A binder for this site on the PEGA domain-containing protein from Alcaligenaceae faces a mixed chemical problem: exposed tryptophan and proline rings offer nonpolar surface, but they lie among charged side chains that need water or polar partners. The binder is a 126-residue nanobody. All structures and binding effects are computed, and none is measured.

Target sequence: MAVRVAVRPWGEVLINGRSRGVSPPLREISLAPGRYQVTVRNASAGDHSMTLTVAPDRPAVISHEFK

Starting nanobody sequence: DVQLVESGGGLVQAGGSLRLSCAASGFTFSNSDMYWGRQAPGKGREWVSGISDDGSYTAYASSVKGRFTISRDNAKNTLYLQMNNLKPEDTALYYCVKIEWIKGDGGPLIGYAEYWGQGTQVTVSS

A model of the two together, with the target as the first chain:
Amino acid sequence: MAVRVAVRPWGEVLINGRSRGVSPPLREISLAPGRYQVTVRNASAGDHSMTLTVAPDRPAVISHEFK
Amino acid sequence: DVQLVESGGGLVQAGGSLRLSCAASGFTFSNSDMYWGRQAPGKGREWVSGISDDGSYTAYASSVKGRFTISRDNAKNTLYLQMNNLKPEDTALYYCVKIEWIKGDGGPLIGYAEYWGQGTQVTVSS
């Protein structure tokens, strides 16, 4: 499943504690259906964590706006 | 129309410096997060450095950190990249990139689009 990624202005994306890269330019992550712990990390703004559920035929987005 | 015009590229010896400029028009520059990208011959596009709309957040690719400095002048609608201690590996077409954030119904962030300039060539000889 392709999971769309958008972190403003940018942030590192960690899935179950494992870094998948920085968005931008990271635009999507491939994940099997299931539940995931997601952390978005910005060196200036800190961390934001969420639980992501990936399901078949449902669009999923990892997104966060740091102020 | 979004318009991004890069300038300041050229031929420079290794160890030298260049300052790139990007003149922006057709949008509210002070509301836009921006970045510099580059593309070396035969390679994919590489993210180089980003700066938030008010300049409070900056970030750099590890390959350029400590050598390049991104800045912006919102009064002049201009984005800059100061490049010091240039290396042959920095040879590339350098692009100014505007990020447009896409929000869904009700306002959540759901994606982004990129607008790219035409680029300015930087060539670093050994």

Numbering is sequential along each chain and follows no antibody scheme. Every replacement is made in the binder, and each variant is compared with the parent sequence, the best design up to that point.

Leu109Pro and Ile110Val alter CDR3, where Leu109 rests on target Ala6, Ser63 and Glu65, and Ile110 grazes target Arg4, Ala6 and Val61. Following these replacements, the binder is predicted to bind less tightly. Pro109 keeps a backbone hydrogen bond to target Ser63 but packs only against Ala6, so reduced coverage of the target strands may be responsible.

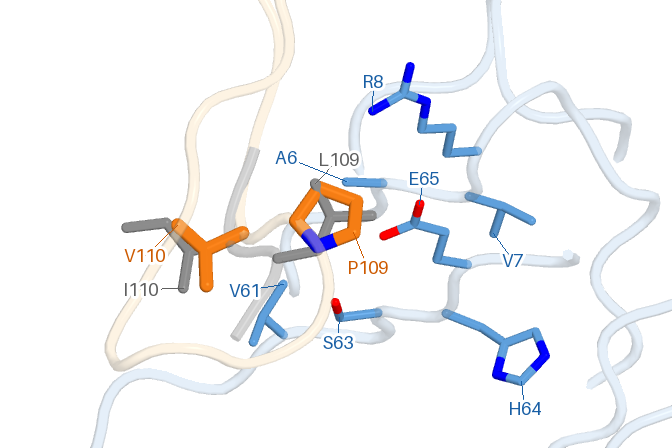
Leu109Pro and Ile110Val near target Ala6, Ser63 and Glu65, with old side chains gray, new ones orange and target residues blue. Here and below, any dashes link polar atoms that lie close in one sampled model; some don't hold up in repeat predictions, and the text doesn't count them.

The next variant combines Tyr57Trp in CDR2 with Gly111Gln in CDR3. Tyr57 touches target Pro9, Trp10 and Ser44 and hydrogen-bonds to the Lys67 backbone, while Gly111 scarcely reaches target Arg4 and Ala6. Provided both replacements are present, the binder's hold is expected to tighten, and this variant becomes the parent sequence. Trp57 extends the packing to target Asn42, Ala45, Phe66 and Lys67, and Gln111 hydrogen-bonds to target Arg4. Binder Asp54 gains a salt bridge to target Lys67 as binder Asp53 loses one to target Arg8. The broader ring and the new polar contacts may both contribute.

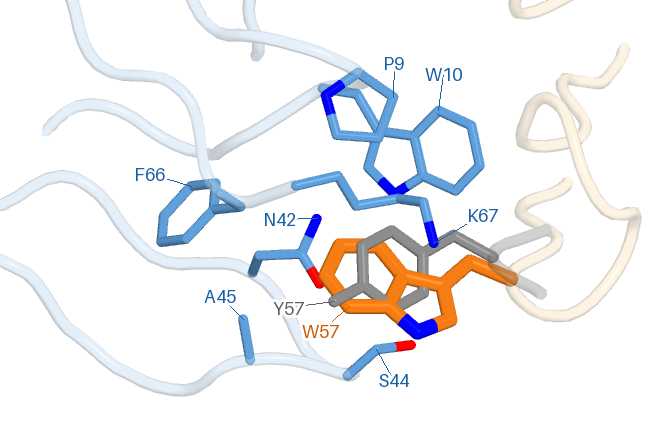
Tyr57Trp beside target Pro9, Trp10, Phe66 and Lys67.

Tyr35Ser, Gly50Gln and Tyr112Gly span all three CDRs. Tyr35 contacts target Trp10 and the Pro9 backbone, Gly50 skims Trp10, and Tyr112 lies against target Ala6, Pro24 and Arg27. In their presence, modelled binding appears greatly diminished. No reliable complex emerges, so the cause is uncertain, although removing two aromatic rings plausibly strips away much of the packing.

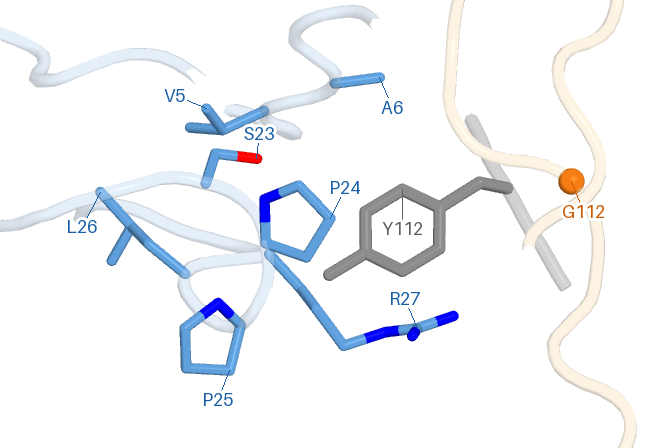
Tyr112Gly, overlaid on the parent pose, near target Ala6, Pro24 and Arg27.

The binder is next changed by Ala59Ile and Tyr112Phe. Ala59 in CDR2 touches target Trp10, and Tyr112 hydrogen-bonds to the target Pro25 backbone. What follows is a predicted enhancement, and both replacements are carried forward. Ile59 still meets Trp10, while Phe112 gives up that hydrogen bond, keeps its packing and adds target Leu26. A better nonpolar fit at either position could explain the gain.

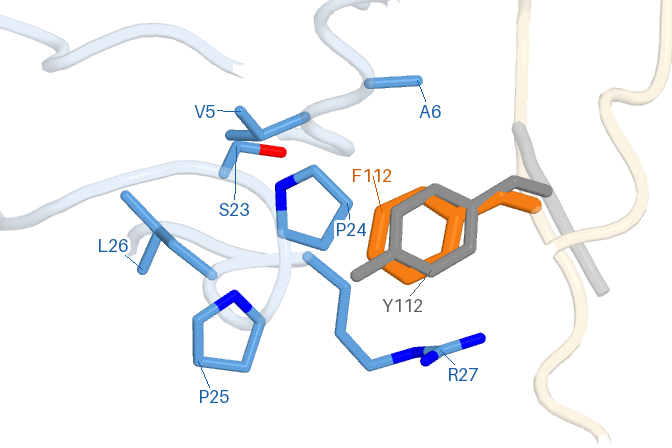
Tyr112Phe among target Ala6, Pro24, Leu26 and Arg27.

Trp57His, Gly107Glu and Phe112Tyr affect the indole spanning target Pro9, Trp10 and Phe66, a CDR3 glycine just reaching target Glu65, and the ring on target Pro24. In this variant, predicted recognition is far poorer than in the parent sequence. His57 reaches only target Trp10 and Ser44, and Glu107 finds no stable partner. Tyr112 hydrogen-bonds to the target backbone at Pro25 and Leu26, which apparently cannot offset the lost packing.

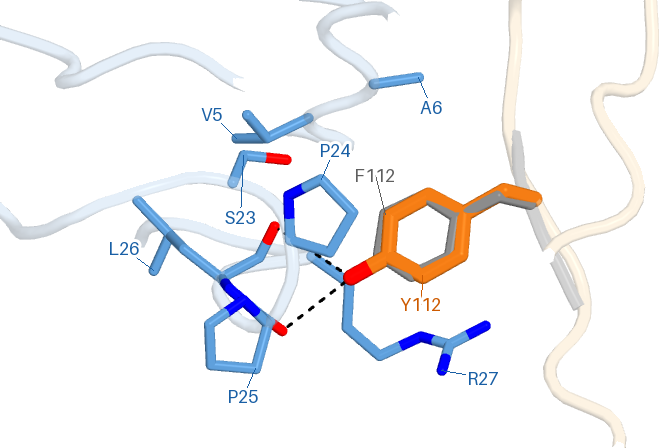
Phe112Tyr beside target Pro24, Pro25 and Leu26.

Thr58Ile and Ile59Tyr change CDR2 neighbors that respectively brush and press against target Trp10. Following these replacements, the binder is predicted to bind much less tightly. Ile58 makes no lasting contact, whereas Tyr59 spreads across target Pro9, Trp10, Asn42, Ser44, Ala45 and Phe66. Binder Trp57 covers this surface in the parent sequence, so the two rings may compete for it.

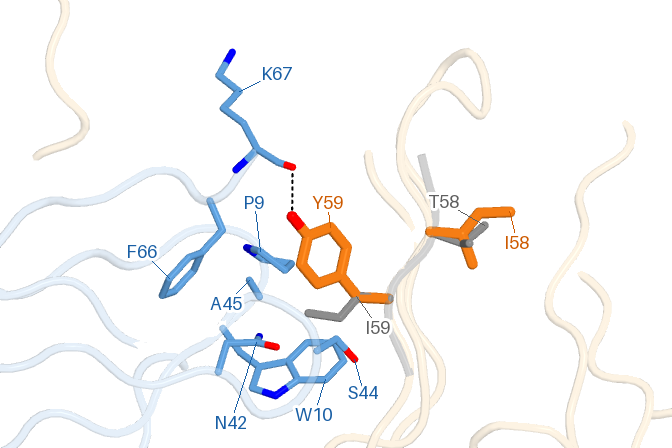
Thr58Ile and Ile59Tyr near target Trp10, Asn42 and Phe66, with the parent binder overlaid on the new pose.

Ile59Val shortens a side chain on target Trp10, and Phe112Tyr adds a hydroxyl to the ring against target Pro24 and Leu26. With both present, the hold is expected to loosen sharply. Val59 still touches Trp10, and Tyr112 trades Leu26 packing for hydrogen bonds to the target backbone. Binder Asp53, Asp54 and Ser56 lose the polar links they make to target Lys67 in the parent sequence. The modest local changes do not readily explain so large an effect.

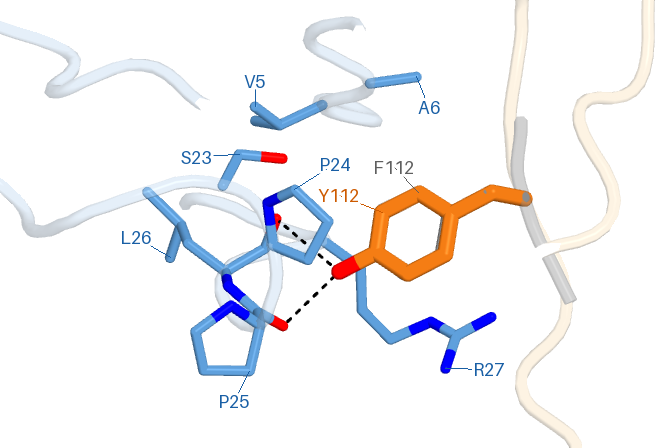
Phe112Tyr near target Pro25, Leu26 and Arg27.

Trp57Asn, Ile59Ala and Glu114Asp shrink two residues on target Trp10 and a CDR3 residue paired with target Arg27. In their presence, computed binding appears strongly diminished. Ala59 and Asp114 keep those partners, but Asn57 retains only Trp10 and a hydrogen bond to target Ser44, and the CDR2 links to target Lys67 disappear. Loss of the indole is the likeliest cause, though it is not isolated.

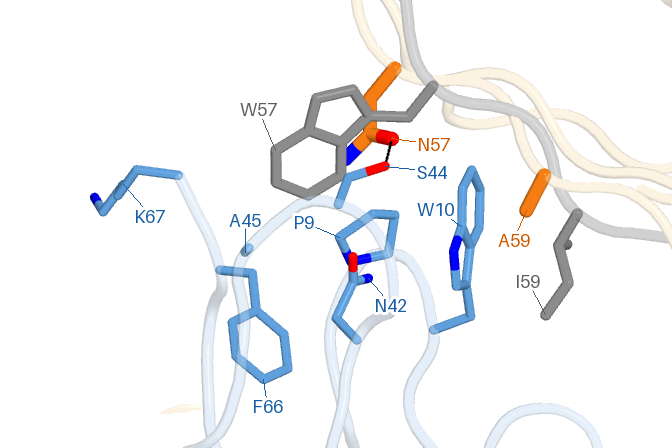
Trp57Asn and Ile59Ala beside target Trp10, Ser44 and Lys67.

Another variant carries Ser52Gly and Leu109Ala. Ser52 in CDR2 lightly touches target Trp10 and Lys67, while Leu109 covers target Ala6, Val7, Ser63 and Glu65. The predicted consequence is severe impairment. Gly52 has no persistent contact, Ala109 hardly reaches the strands, and binder Asp33 loses target Arg8 and Pro9. Binder Ile110 takes over the backbone bond to Ser63, suggesting that CDR3 shifts to fill the vacancy.

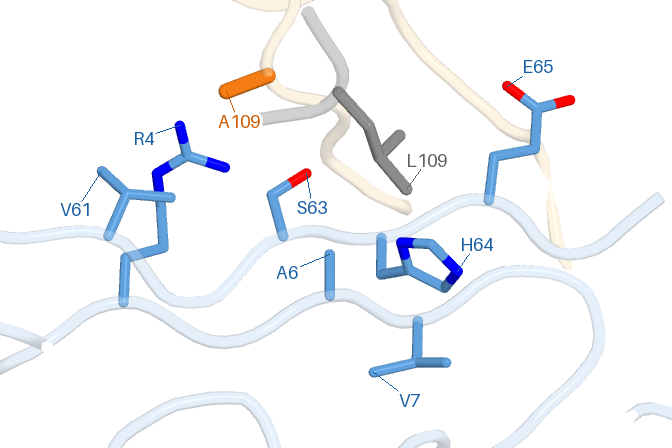
Leu109Ala near target Ala6, Val61 and Ser63.

Ser52Asp and Phe112Asp introduce carboxylates at the marginal contact with target Trp10 and Lys67 and in place of the ring on target Ala6, Pro24, Leu26 and Arg27. In this variant, predicted recognition falls far below that of the parent sequence. No dependable pose is obtained. A charge at binder position 112 would probably be costly to bury, even near an arginine.

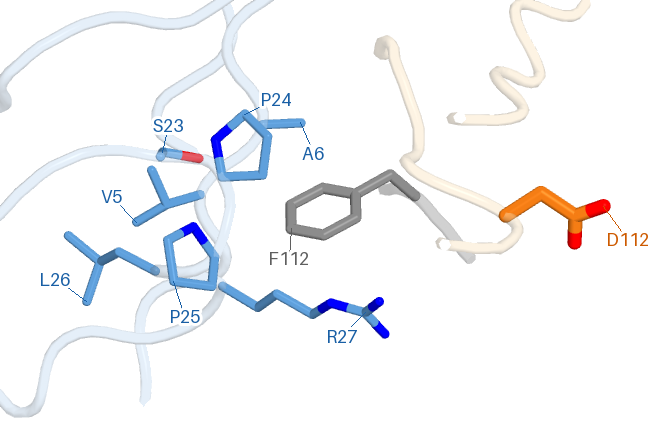
Phe112Asp with target Ala6, Pro24, Leu26 and Arg27.

Tyr35Trp, Ser56Asn and Phe112Pro replace the partners of target Pro9 and Trp10, of target Lys67, and of the patch around target Pro24, respectively. Following these replacements, much weaker binding is predicted. Trp35 contacts Trp10 and Pro24, but neither Asn56 nor Pro112 engages the target consistently. Proline lacks both an aromatic ring and a backbone NH, which may explain the loss of Phe112's packing and its backbone bond to target Arg27.

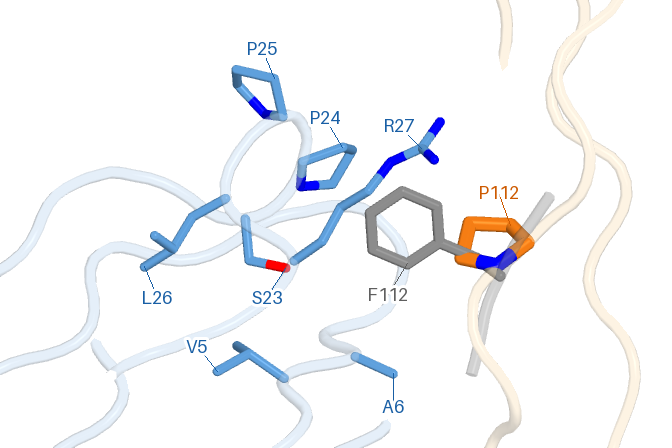
Phe112Pro near target Ala6, Pro24 and Arg27.

Trp57Ile exchanges the indole on the target's Trp10 and Phe66 surface for an aliphatic group, and Ile110Leu alters a glancing contact with target Arg4, Ala6 and Val61. Provided both are present, the modelled hold loosens greatly. Ile57 meets only target Trp10 and Ser44, Leu110 remains peripheral, and the polar links to target Lys67 are lost. Hydrophobicity alone seems insufficient at binder position 57.

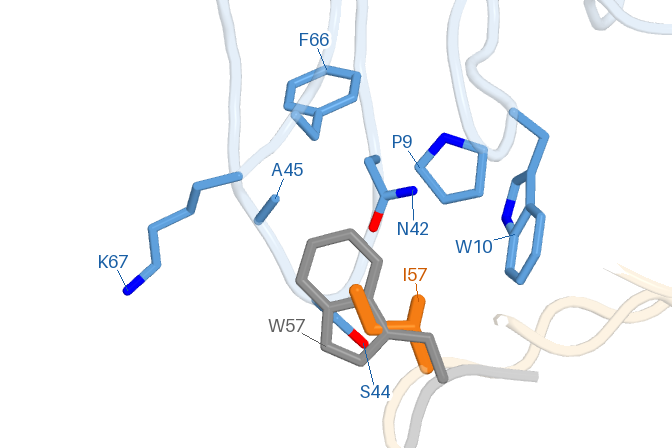
Trp57Ile beside target Trp10, Ser44 and Phe66.

Trp57Asn removes the same indole, this time alongside Lys103Gly. Lys103 in CDR3 pairs with target Glu65 but lies near the like charge of target Arg8. With these replacements, predicted binding appears markedly diminished. Gly103 loses steady contact, while Asn57 touches target Trp10 and hydrogen-bonds to Asn42 and Ser44. These bonds and any relief of repulsion apparently fail to repay the lost ring surface and salt bridges.

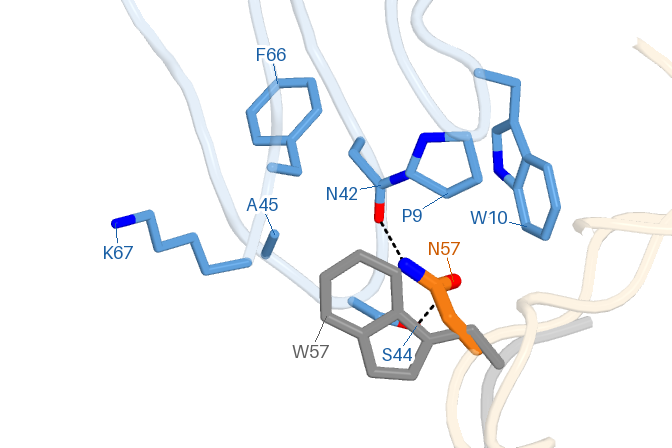
Trp57Asn near target Trp10, Asn42 and Ser44.

The binder is then changed by Gly50Ala and Leu109Phe, which enlarge residues skimming target Trp10 and seated on target Ala6, Val7, Ser63 and Glu65, respectively. What follows is a large computed impairment. Ala50 presses on Trp10, Phe109 packs against target Arg8 instead of the leucine's site, and binder framework Trp47 changes partners. Added bulk at either position may disturb the fit.

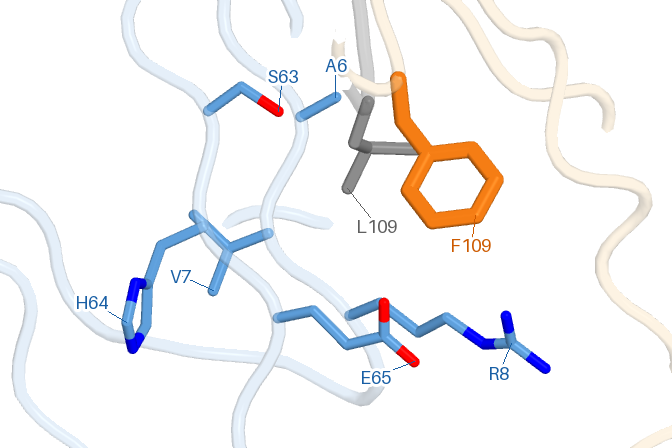
Leu109Phe beside target Ala6, Arg8 and Glu65.

Tyr35Phe, Ile59Asn and Leu109Ile are introduced together. Tyr35 hydrogen-bonds to the target Pro9 backbone and, like Ile59, touches target Trp10, while Leu109 lies across the target strands. In this variant, predicted recognition improves, and it becomes the parent sequence. Phe35 contacts target Trp10 and Pro24, Asn59 stays on Trp10, and Ile109 keeps target Ala6, Val7, Glu65 and the backbone bond to Ser63. Binder Lys103 loses both its salt bridge and its like-charge contact. Better nonpolar fit is a plausible reason, but no single replacement can be credited.

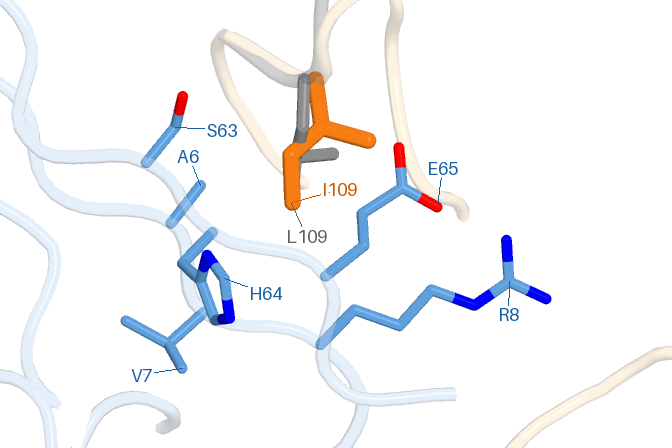
Leu109Ile among target Ala6, Val7, Ser63 and Glu65.

Trp57Tyr and Asn59Ala restore the starting residues at two positions contacting target Trp10. Following these replacements, the binder is expected to bind less tightly. Ala59 keeps Trp10, and Tyr57 hydrogen-bonds to the target Lys67 backbone but misses Asn42, Ala45 and Phe66. The narrower ring probably covers too little of this surface.

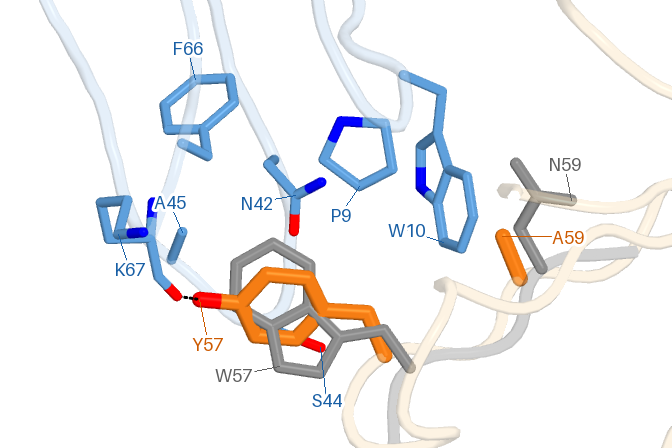
Trp57Tyr and Asn59Ala near target Pro9, Trp10 and Lys67.

Phe35Gly removes the ring against target Trp10 and Pro24, and Gly50Leu adds bulk where glycine just reaches Trp10. With both present, the predicted hold loosens drastically. The complex cannot be placed with confidence, so a cavity at binder position 35 and crowding at 50 remain conjectures.

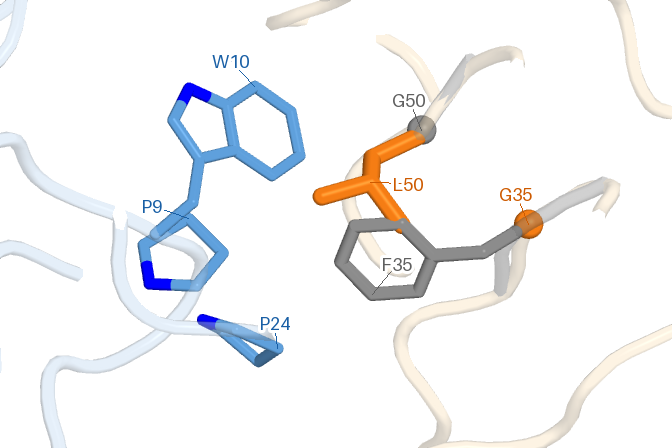
Phe35Gly and Gly50Leu, overlaid on the parent pose, near target Pro9, Trp10 and Pro24.

The best design overall carries Tyr35Phe, Tyr57Trp, Ala59Asn, Leu109Ile, Gly111Gln and Tyr112Phe. It is predicted to bind far better than the starting nanobody, with a confidently modelled interface.

Final sequence: DVQLVESGGGLVQAGGSLRLSCAASGFTFSNSDMFWGRQAPGKGREWVSGISDDGSWTNYASSVKGRFTISRDNAKNTLYLQMNNLKPEDTALYYCVKIEWIKGDGGPIIQFAEYWGQGTQVTVSS

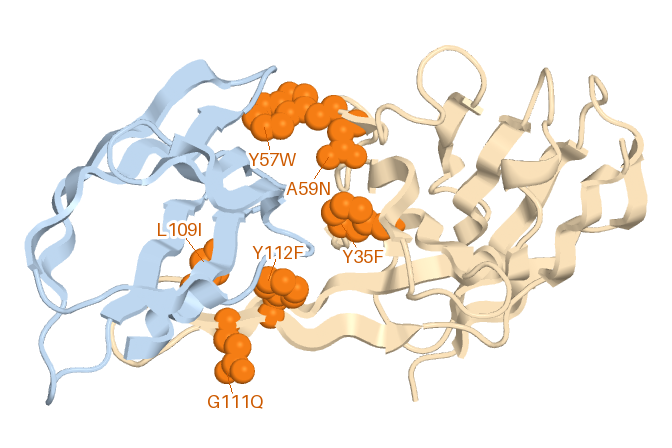
The final complex, with the target pale blue, the binder pale orange and side chains that differ from the start as orange spheres.

For this target, the predictions favor aromatic packing on the tryptophan and proline surfaces. Binder position 57 is best served by tryptophan, which reaches from target Pro9 and Trp10 to Phe66 and Lys67. Phenylalanine suits binder position 112, against target Ala6, Pro24 and Arg27, and position 35, against target Trp10 and Pro24. Position 109 favors leucine or isoleucine, with a backbone hydrogen bond to target Ser63, while position 59 accommodates isoleucine or asparagine. Binder Trp47 and Trp101 add packing but are never varied. Around this core, binder Asp33, Asp54 and Glu114 pair with target Arg8, Lys67 and Arg27, respectively, and binder Ser56 and Gln111 supply hydrogen bonds.

The predictions disfavor smaller residues at binder position 57, loss of the ring at 35 or 112, tyrosine at 59, proline, alanine or phenylalanine at 109, and enlargement of Gly50. Because every variant combines replacements, these preferences are inferred across the series. They argue against giving up well-fitted packing merely to add hydrogen bonds.